Researcher: The target is a TrmB family transcriptional regulator from Eubacteriales: MKAQFITAEEVQDVLGVSRSKAYQIVQGMNRELKAQGFITISGKCPIAYFRKKFYGLEFDQNDRITPAPCSA

The starting antibody Fv is: VH: EVQLQQSGAELARPGASVKLSCKASGYTFDDFIMQWVKQRPGQGLEWIGAIDPDDGETRYIQNFKGKATLTADKSSSTAYMQLSSLASEDSAVYYCARTDYSNFLLALAYWGQGTSVTVSS VL: DIVMTQSPASLSMAIGEKVTIRCITSTDIKSDLNWYQQKPGEPPKLLISEASKLQPGVPSRFSSSGYGTDFVFTIENMLSEDVADYYCLQTYQGPLTFGGGTKLEIK

Predicted structure:
């Protein structure tokens, strides 16, 4: 099944940001979608929208985001 | 597999109300927005509105505010649309459709079979 | 609301010919355009999303391109099973809006 959403935990892993920052990113994307006239689902963001915002991320065969190896 | 099973045809008089149903299966009902679309005989497709089944949040296109009321029952995995104050222009086929979030676009990928509503005097 | 102008409204084509349908939008929608096929008595079927992404199981003779406000949908080598109504849909901004449709018939 192709992935439908990205969670704050997945954002934290993929972007290497704090838990608090990952939640702010998801909330911010959902605010943008609501301003565009769409209904959003609390706590997660459409994965297609996340892909548009974060160019160059790798995805697996089910369109799930693969965390980049952490060097930090 | 995702399936949307809609209720049977409705015949109604002008001024009456009808309540259409859309029973979902093959996915977690609360996790996806349900959309509704109208198609008059020989005419194109017209978006009506959408509902979040989890909290009942709705959006409507202006023309359907006051005409359509969207609700959902999580325990039965069923979305509903009530059409009020029926008139001849409400005679149409009405579809429910589920939003797909896996594409780069918020596409209507899964559709019910449609419910025909006929308003006659 | 974003206005979708779809042309032609109807089209008669012979088997094997190329079908071209256009969708013009009133504002820039980037690539957030979808194409649907609807056969008589059936619900619409999603063929193409994000202007050019072919859905699984859709034959390769279907294609689409475009960006911004001008989009083109193409069927190479029309077959009798392609007789249907076709619609574009923008998903850039709510409320969602459809083009007026194109009725495709065999000549």
């Amino acid at each position: 099944m192709k992935a439908q959403f990205i969670t704050a935990e997945e954002v934290q892993d993929v972007l290497g940001v704090s838990r608090s920052k990952a939640y702010q990113i998801v909330q911010g994307m959902n605010r943008e979608l609501k301003a565009q006239g769409f209904i959003t689902i609390s706590g997660k963001c459409p994965i297609a929208y996340f892909r548009k915002k974060f160019y160059g991320l790798e995805f697996d065969q089910n369109d799930r985001i693969t965390p980049a190896p952490c060097s930090a | 597999e995702v399936q949307l099973q809609q209720s049977g045809a409705e015949l109604a008089r002008p001024g009456a109300s009808v309540k259409l149903s859309c029973k979902a299966s093959g996915y977690t009902f609360d996790d996806f927005i349900m959309q509704w679309v109208k198609q008059r005989p020989g005419q194109g497709l017209e978006w009506i509105g959408a509902i979040d089944p989890d909290d009942g949040e709705t959006r409507y296109i202006q023309n359907f505010k006051g005409k359509a009321t969207l609700t959902a029952d999580k325990s039965s995995s069923t979305a509903y649309m009530q059409l009020s104050s029926l008139a001849s222009e409400d005679s149409a086929v009405y579809y429910c459709a589920r939003t797909d979030y896996s594409n780069f676009l918020l596409a209507l990928a899964y559709w019910g079979q449609g419910t025909s509503v006929t308003v006659s005097s | 609301d974003i206005v979708m102008t779809q042309s032609p409204a109807s089209l008669s084509m012979a088997i094997g010919e190329k079908v071209t349908i256009r969708c013009i939008t009133s504002t820039d929608i980037k690539s957030d355009l979808n194409w649907y096929q609807q056969k008589p008595g059936e619900p619409p079927k999603l063929l193409i999303s994000e202007a050019s992404k072919l859905q699984p199981g859709v034959p390769s003779r279907f294609s689409s391109s475009g960006y911004g406000t001008d989009f083109v949908f193409t069927i190479e080598n029309m077959l009798s099973e392609d007789v249907a109504d076709y619609y574009c849909l923008q998903t850039y901004q709510g409320p969602l809006t459809f083009g007026g449709g194109t009725k495709l018939e065999i000549k």

Modeller: Every structure and binding outcome here is a computational prediction, and none comes from an assay.

Researcher: The first design has glycine in place of H:Asp31 in CDR-H1 and serine in place of H:Asn103 in CDR-H3. Numbering is sequential along each chain, with H: and L: marking the binder's heavy and light chains and target residues unprefixed. What happens?

Modeller: The starting Fv has no reliable placement on the target, so its residues have no assignable partners. Predicted binding stays about the same. Shortening these two side chains leaves the placement uncertain, and the start remains the current lead.

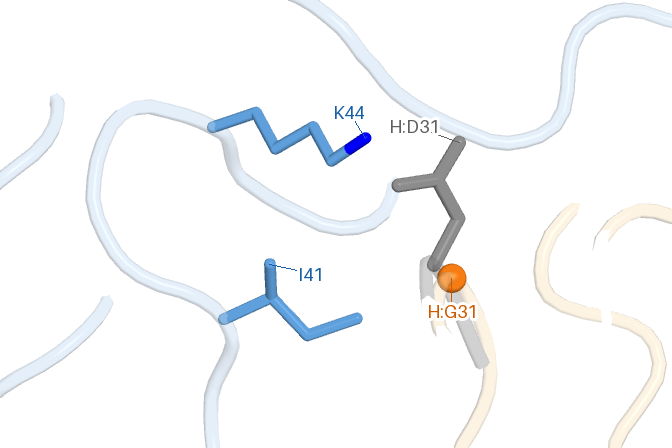
Glycine in place of H:Asp31 near target Ile41 and Lys44, with the old side chain gray, the new residue orange and the target's residues blue. Here and below, any dashes link polar atoms that lie close in one sampled model; the text goes by what most predictions agree on, which may be fewer bonds.

Researcher: What about phenylalanine in place of H:Tyr101, isoleucine in place of H:Leu106 and valine in place of H:Ala107 in CDR-H3, with tyrosine in place of L:Asp32 in CDR-L1?

Modeller: Together they are predicted to impair binding. The loops become more hydrophobic and lose a negative charge, but no dependable contacts emerge to explain the result.

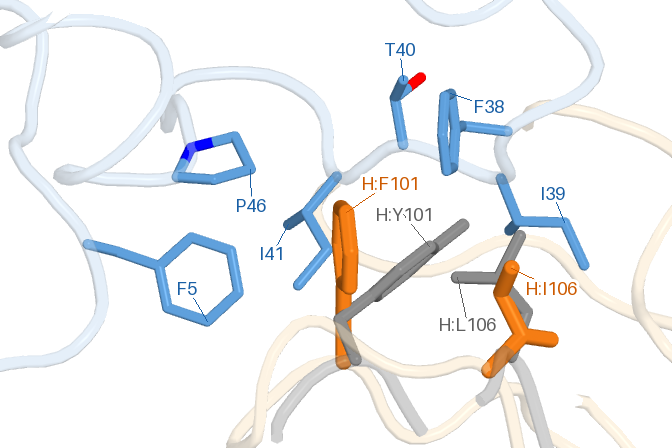
Phenylalanine in place of H:Tyr101 and isoleucine in place of H:Leu106, overlaid near target Phe5, Phe38, Ile39 and Pro46.

Researcher: Suppose CDR-H2 takes methionine in place of H:Ala50 and tyrosine in place of H:Glu57, while CDR-H3 takes aspartate in place of H:Ser102 and phenylalanine in place of H:Leu106.

Modeller: The modelled interface deteriorates. All four side chains grow, but with the docking unresolved, I cannot say whether bulk is responsible.

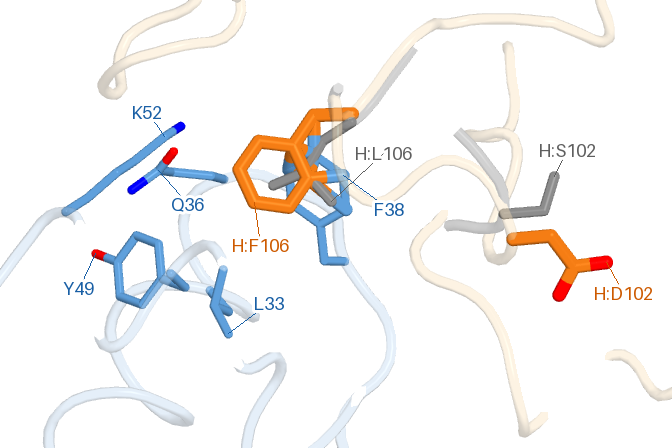
Aspartate in place of H:Ser102 and phenylalanine in place of H:Leu106, overlaid near target Gln36, Phe38, Tyr49 and Lys52.

Researcher: And glutamate in place of H:Ser102, with glutamine in place of L:Gly94 in CDR-L3?

Modeller: That is a predicted loss. One change adds negative charge and the other restricts a flexible backbone. Either could matter, and there is no trustworthy geometry to distinguish them.

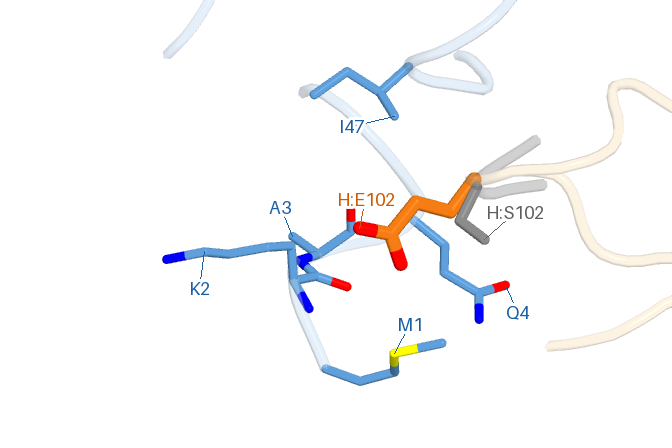
Glutamate in place of H:Ser102, with target Met1, Lys2, Ala3, Gln4 and Ile47.

Researcher: How does CDR-H3 respond to threonine in place of H:Asp100 and histidine in place of H:Tyr101?

Modeller: The modelled interaction gets weaker. The loop gives up a carboxylate and takes a smaller, more polar ring, though its position remains too uncertain to name any partners.

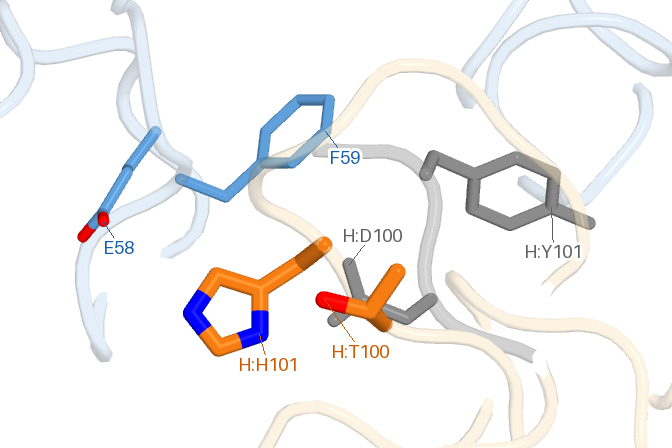
Threonine in place of H:Asp100 and histidine in place of H:Tyr101, overlaid near target Glu58 and Phe59.

Researcher: What does serine in place of H:Leu105 do by itself?

Modeller: It is predicted to impair binding. A small hydroxyl-bearing side chain replaces a hydrophobic one in CDR-H3, and no settled interface is available to show why that costs anything.

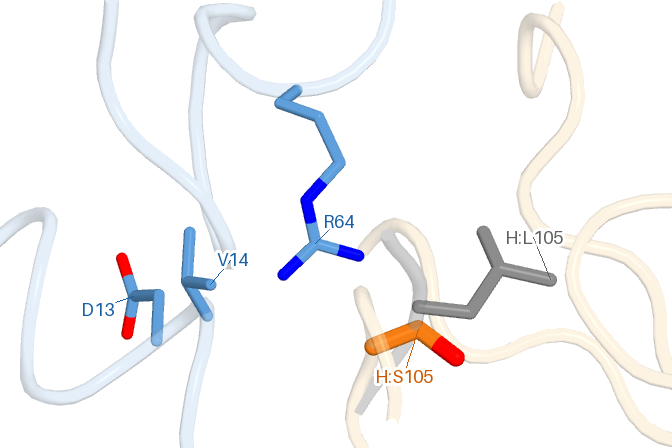
Serine in place of H:Leu105, overlaid near target Asp13, Val14 and Arg64.

Researcher: Next comes isoleucine in place of H:Phe32, glutamine in place of H:Glu57, threonine in place of H:Tyr101 and asparagine in place of L:Tyr92.

Modeller: The modelled interface deteriorates. Stripping aromatic rings from CDR-H1, CDR-H3 and CDR-L3 may remove useful packing surface, but that inference rests on chemistry alone.

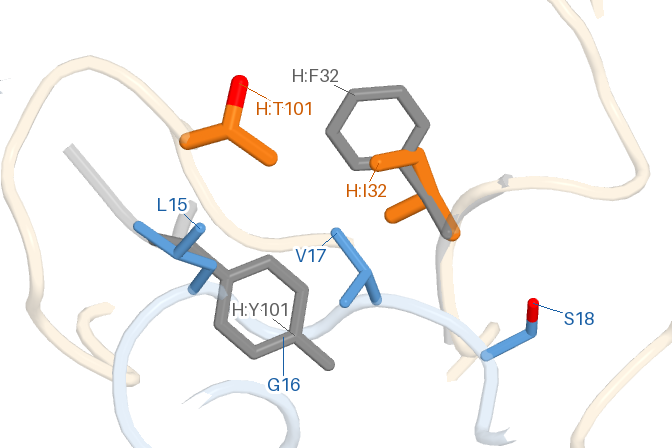
Threonine in place of H:Tyr101 and isoleucine in place of H:Phe32, overlaid near target Leu15, Gly16, Val17 and Ser18.

Researcher: What about asparagine in place of H:Asp31, threonine in place of H:Glu57, tryptophan in place of H:Phe104 and arginine in place of L:Tyr92?

Modeller: The result is a predicted loss. This set shifts the charge in the positive direction and enlarges a CDR-H3 ring, without establishing a clear binding mode.

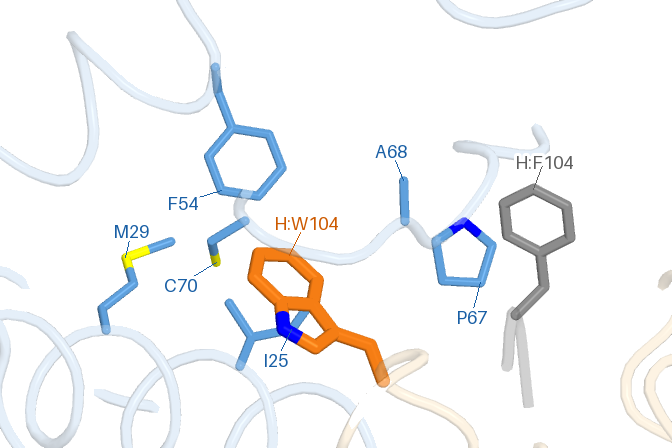
Tryptophan in place of H:Phe104, overlaid near target Ile25, Met29, Phe54 and Pro67.

Researcher: And threonine in place of H:Asp30 in CDR-H1?

Modeller: Predicted binding is essentially unchanged. That charge seems to matter little in this background, and the change is not kept.

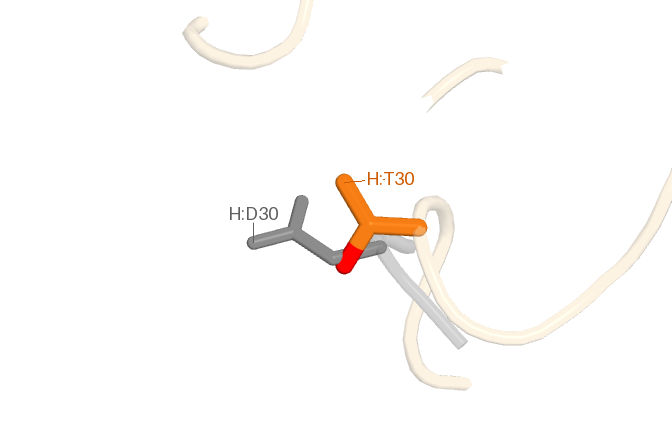
Threonine in place of H:Asp30, with no target residue near enough to draw.

Researcher: How does histidine in place of L:Tyr92 fare?

Modeller: The modelled interaction holds about level. The smaller CDR-L3 ring appears tolerated, but the docking is still undefined and the start remains the current lead.

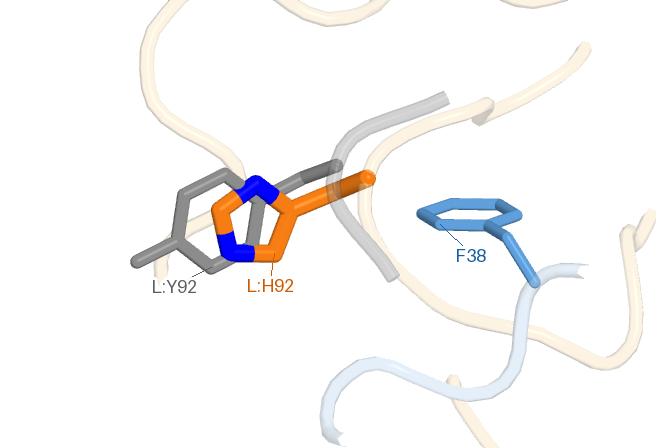
Histidine in place of L:Tyr92, with target Phe38.

Researcher: Now take glycine in place of H:Asp31, serine in place of H:Asn103, alanine in place of H:Phe104 and serine in place of H:Leu105.

Modeller: None of the old residues has a reliable partner. With these changes the modelled interface improves, and this design becomes the current lead. The Fv now has a defined position. H:Gly31 grazes Phe5, Ile41 and Lys44, H:Ser103 brushes Ala48, and H:Ala104 lightly meets Ala48 and Lys52 on a target helix. H:Ser105 makes no consistent contact.

Smaller side chains may let the loops approach more closely. However, the changes at H:31 and H:103 are neutral as a pair, and serine at H:105 alone is a predicted loss. That points to the alanine or to the combination, since the alanine is never tried alone.

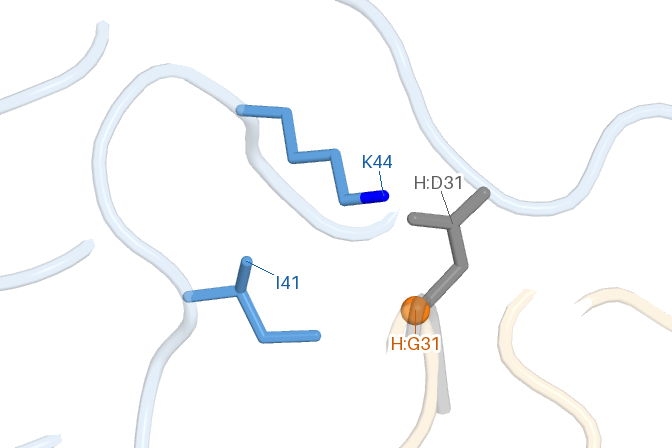
Glycine in place of H:Asp31, with target Ile41 and Lys44.

Researcher: On that background, what about phenylalanine in place of H:Tyr101 and tyrosine in place of H:Ser103?

Modeller: H:Tyr101 rests against Gln4, Phe5 and Pro46, and its backbone hydrogen-bonds to Gln4 and to the backbone of Ala48. H:Ser103 only skims Ala48. The pair brings a large predicted loss, and the Fv no longer docks reliably. A bulky ring at H:103 may crowd the helix, although the missing hydroxyl at H:101 could also contribute.

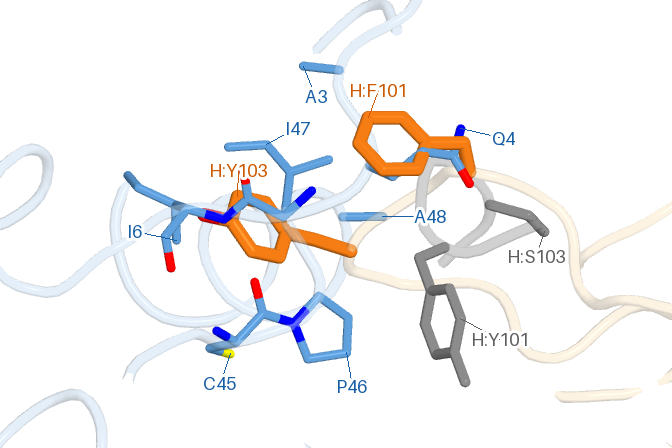
Phenylalanine in place of H:Tyr101 and tyrosine in place of H:Ser103, overlaid near target Gln4, Phe5, Pro46 and Ala48.

Researcher: What follows from arginine in place of H:Ile51 in CDR-H2 and methionine in place of H:Thr99 in CDR-H3?

Modeller: H:Ile51 has only marginal contact with Ile39, as H:Thr99 does with Gln4. The design is predicted to improve binding, so both changes join the current lead. H:Met99 lies against Phe38, H:Arg51 still just reaches Ile39, and elsewhere H:Glu57 gains a salt bridge to Lys34. Methionine's flexible, nonpolar side chain suits an aromatic face, which may explain the gain, but neither change is isolated.

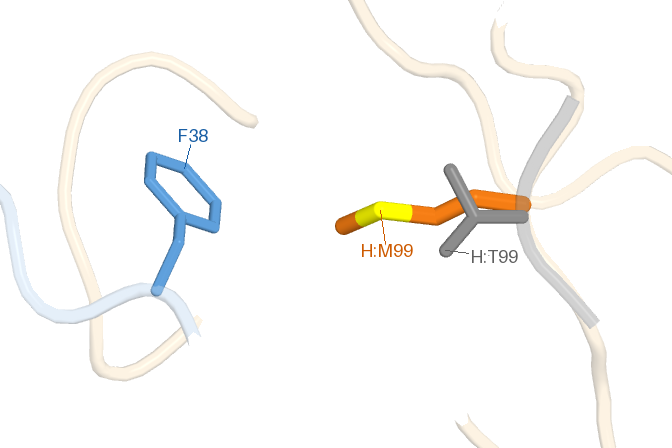
Methionine in place of H:Thr99, with target Phe38.

Researcher: And asparagine in place of H:Asp52 in CDR-H2?

Modeller: The aspartate sits at the fringe of the target loop containing Ile39, Thr40 and Ile41. The modelled interaction gets much stronger, making this the current lead. Asparagine keeps the same light contacts, while the backbone of H:Gly31 gains a hydrogen bond to Lys44.

The local contacts do not explain so large an effect. Plausibly, a neutral amide is easier than a carboxylate to shield from water beside two isoleucines, which lets the neighbouring CDR-H1 settle against the target.

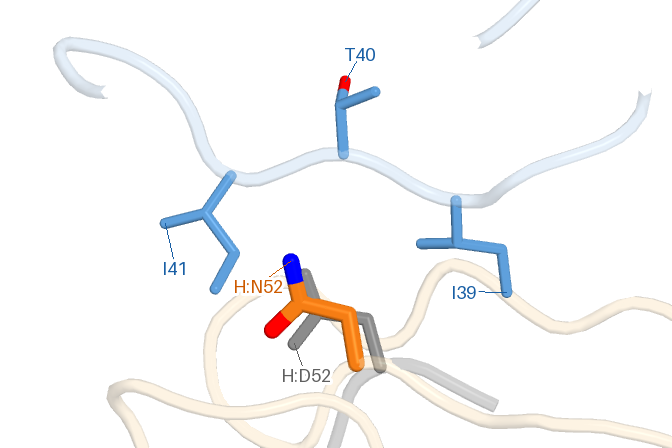
Asparagine in place of H:Asp52, with target Ile39, Thr40 and Ile41.

Researcher: What about arginine in place of H:Glu57 and methionine in place of H:Ala104?

Modeller: In the current lead, H:Glu57 leans on Ile39 and the backbone of H:Ala104 hydrogen-bonds to Lys52. The modelled interface deteriorates sharply, leaving no dependable placement. Arginine could be repelled by nearby Lys34, and methionine could be too large for a close approach to the helix. Either or both may be responsible.

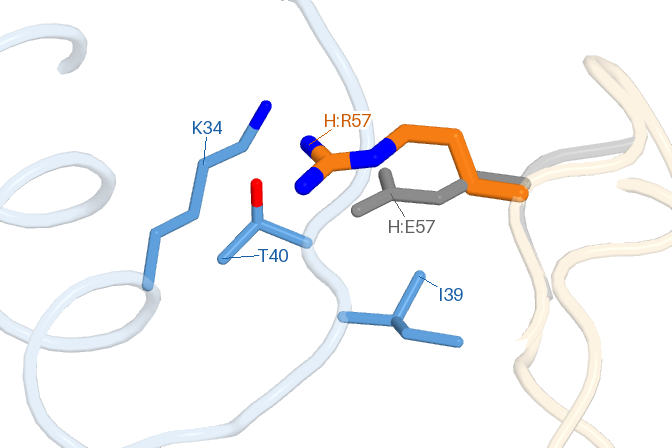
Arginine in place of H:Glu57, overlaid near target Lys34, Ile39 and Thr40.

Researcher: Suppose CDR-H3 has tyrosine in place of H:Arg98 and phenylalanine in place of H:Tyr101.

Modeller: H:Arg98 hydrogen-bonds to Gln4, while H:Tyr101 covers Gln4, Phe5 and Pro46 and makes backbone bonds to Gln4 and Ala48. This design is predicted to impair binding severely. H:Phe101 preserves those contacts, but H:Tyr98 only grazes Gln4 and Phe5. H:Phe32 also loses its packing against those two residues, and the bond from H:Gly31 to Lys44 disappears.

New contacts of H:Tyr27 with Met1 and H:Asn52 with Ile39 do not compensate. The pattern suggests that losing the arginine unsettles CDR-H1, though phenylalanine at H:101 is not cleared, since every design containing it is a predicted loss.

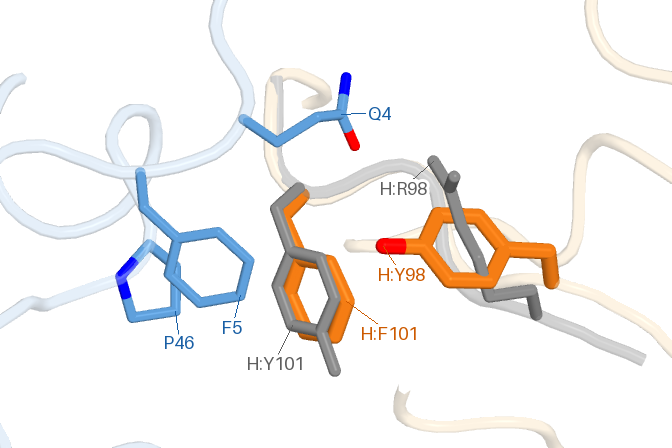
Tyrosine in place of H:Arg98 and phenylalanine in place of H:Tyr101, with target Gln4, Phe5 and Pro46.

Researcher: How does lysine in place of L:Gly94 fare?

Modeller: The glycine shares a backbone-to-backbone hydrogen bond with Gln36. The modelled interaction gets much weaker. Lysine keeps that bond and adds packing against Gly37 and Phe38, yet H:Gly31 loses its bond to Lys44. A side chain here may shift the whole Fv, gaining local contact at a cost elsewhere. The earlier design with glutamine here is consistent with a preference for glycine, though it carries a second change.

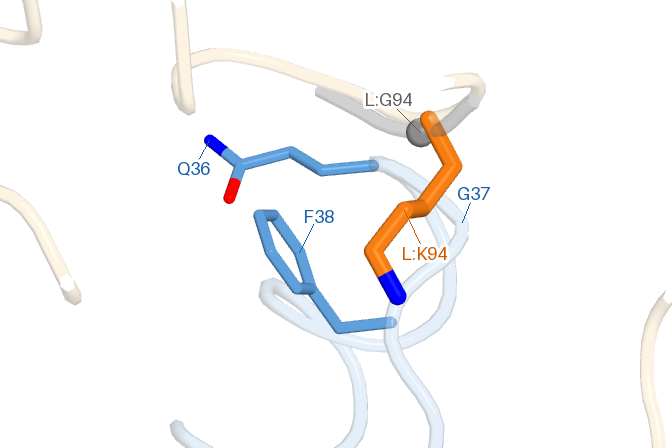
Lysine in place of L:Gly94, with target Gln36, Gly37 and Phe38.

Researcher: Which design is best overall?

Modeller: The one that introduces asparagine in place of H:Asp52. It also carries H:Gly31, H:Arg51, H:Met99, H:Ser103, H:Ala104 and H:Ser105, and shows a large predicted gain over the start, with a confidently modelled interface.

Its sequence is: VH: EVQLQQSGAELARPGASVKLSCKASGYTFDGFIMQWVKQRPGQGLEWIGARNPDDGETRYIQNFKGKATLTADKSSSTAYMQLSSLASEDSAVYYCARMDYSSASLALAYWGQGTSVTVSS VL: DIVMTQSPASLSMAIGEKVTIRCITSTDIKSDLNWYQQKPGEPPKLLISEASKLQPGVPSRFSSSGYGTDFVFTIENMLSEDVADYYCLQTYQGPLTFGGGTKLEIK

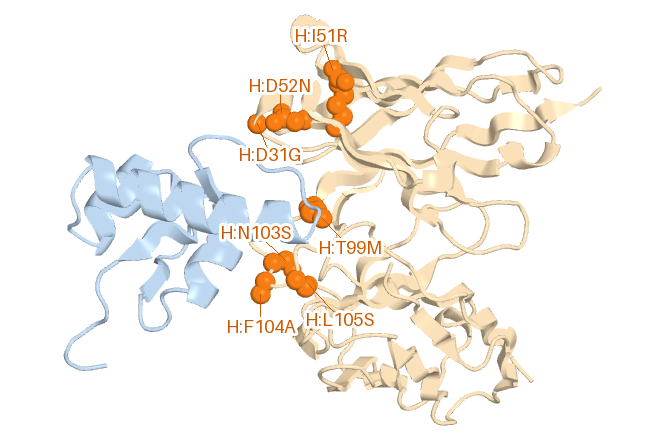
The whole final complex, with the target pale blue, the binder pale orange and the side chains that differ from the start as orange spheres.

Researcher: What does this target want from a binder?

Modeller: The predictions favor aromatic packing and polar partners around Gln4 and Phe5. H:Phe32 and H:Tyr101 supply the rings, H:Arg98 and H:Asp100 hydrogen-bond to Gln4, and H:Ser102 rests against Lys2. The loop from Gly37 to Ile41 suits nonpolar surface, with H:Met99 and L:Leu96 on Phe38 and H:Ile33 on Ile39 and Ile41, plus a neutral amide at H:52. H:Glu57 and H:Arg59 also lie against Ile39, the arginine bonding to the backbone of Gly37, while acidic L:Asp32 forms a salt bridge with Lys52.

Small residues are favored where the binder's backbone does the bonding: H:Gly31 to Lys44, H:Ala104 to Lys52 and L:Gly94 to Gln36. Single changes argue most directly against aspartate at H:52 and lysine at L:94. With less certainty, because the changes come in groups, the predictions also favor avoiding bulk at H:103 and H:104, a positive charge at H:57, and replacement of H:Arg98 or H:Tyr101.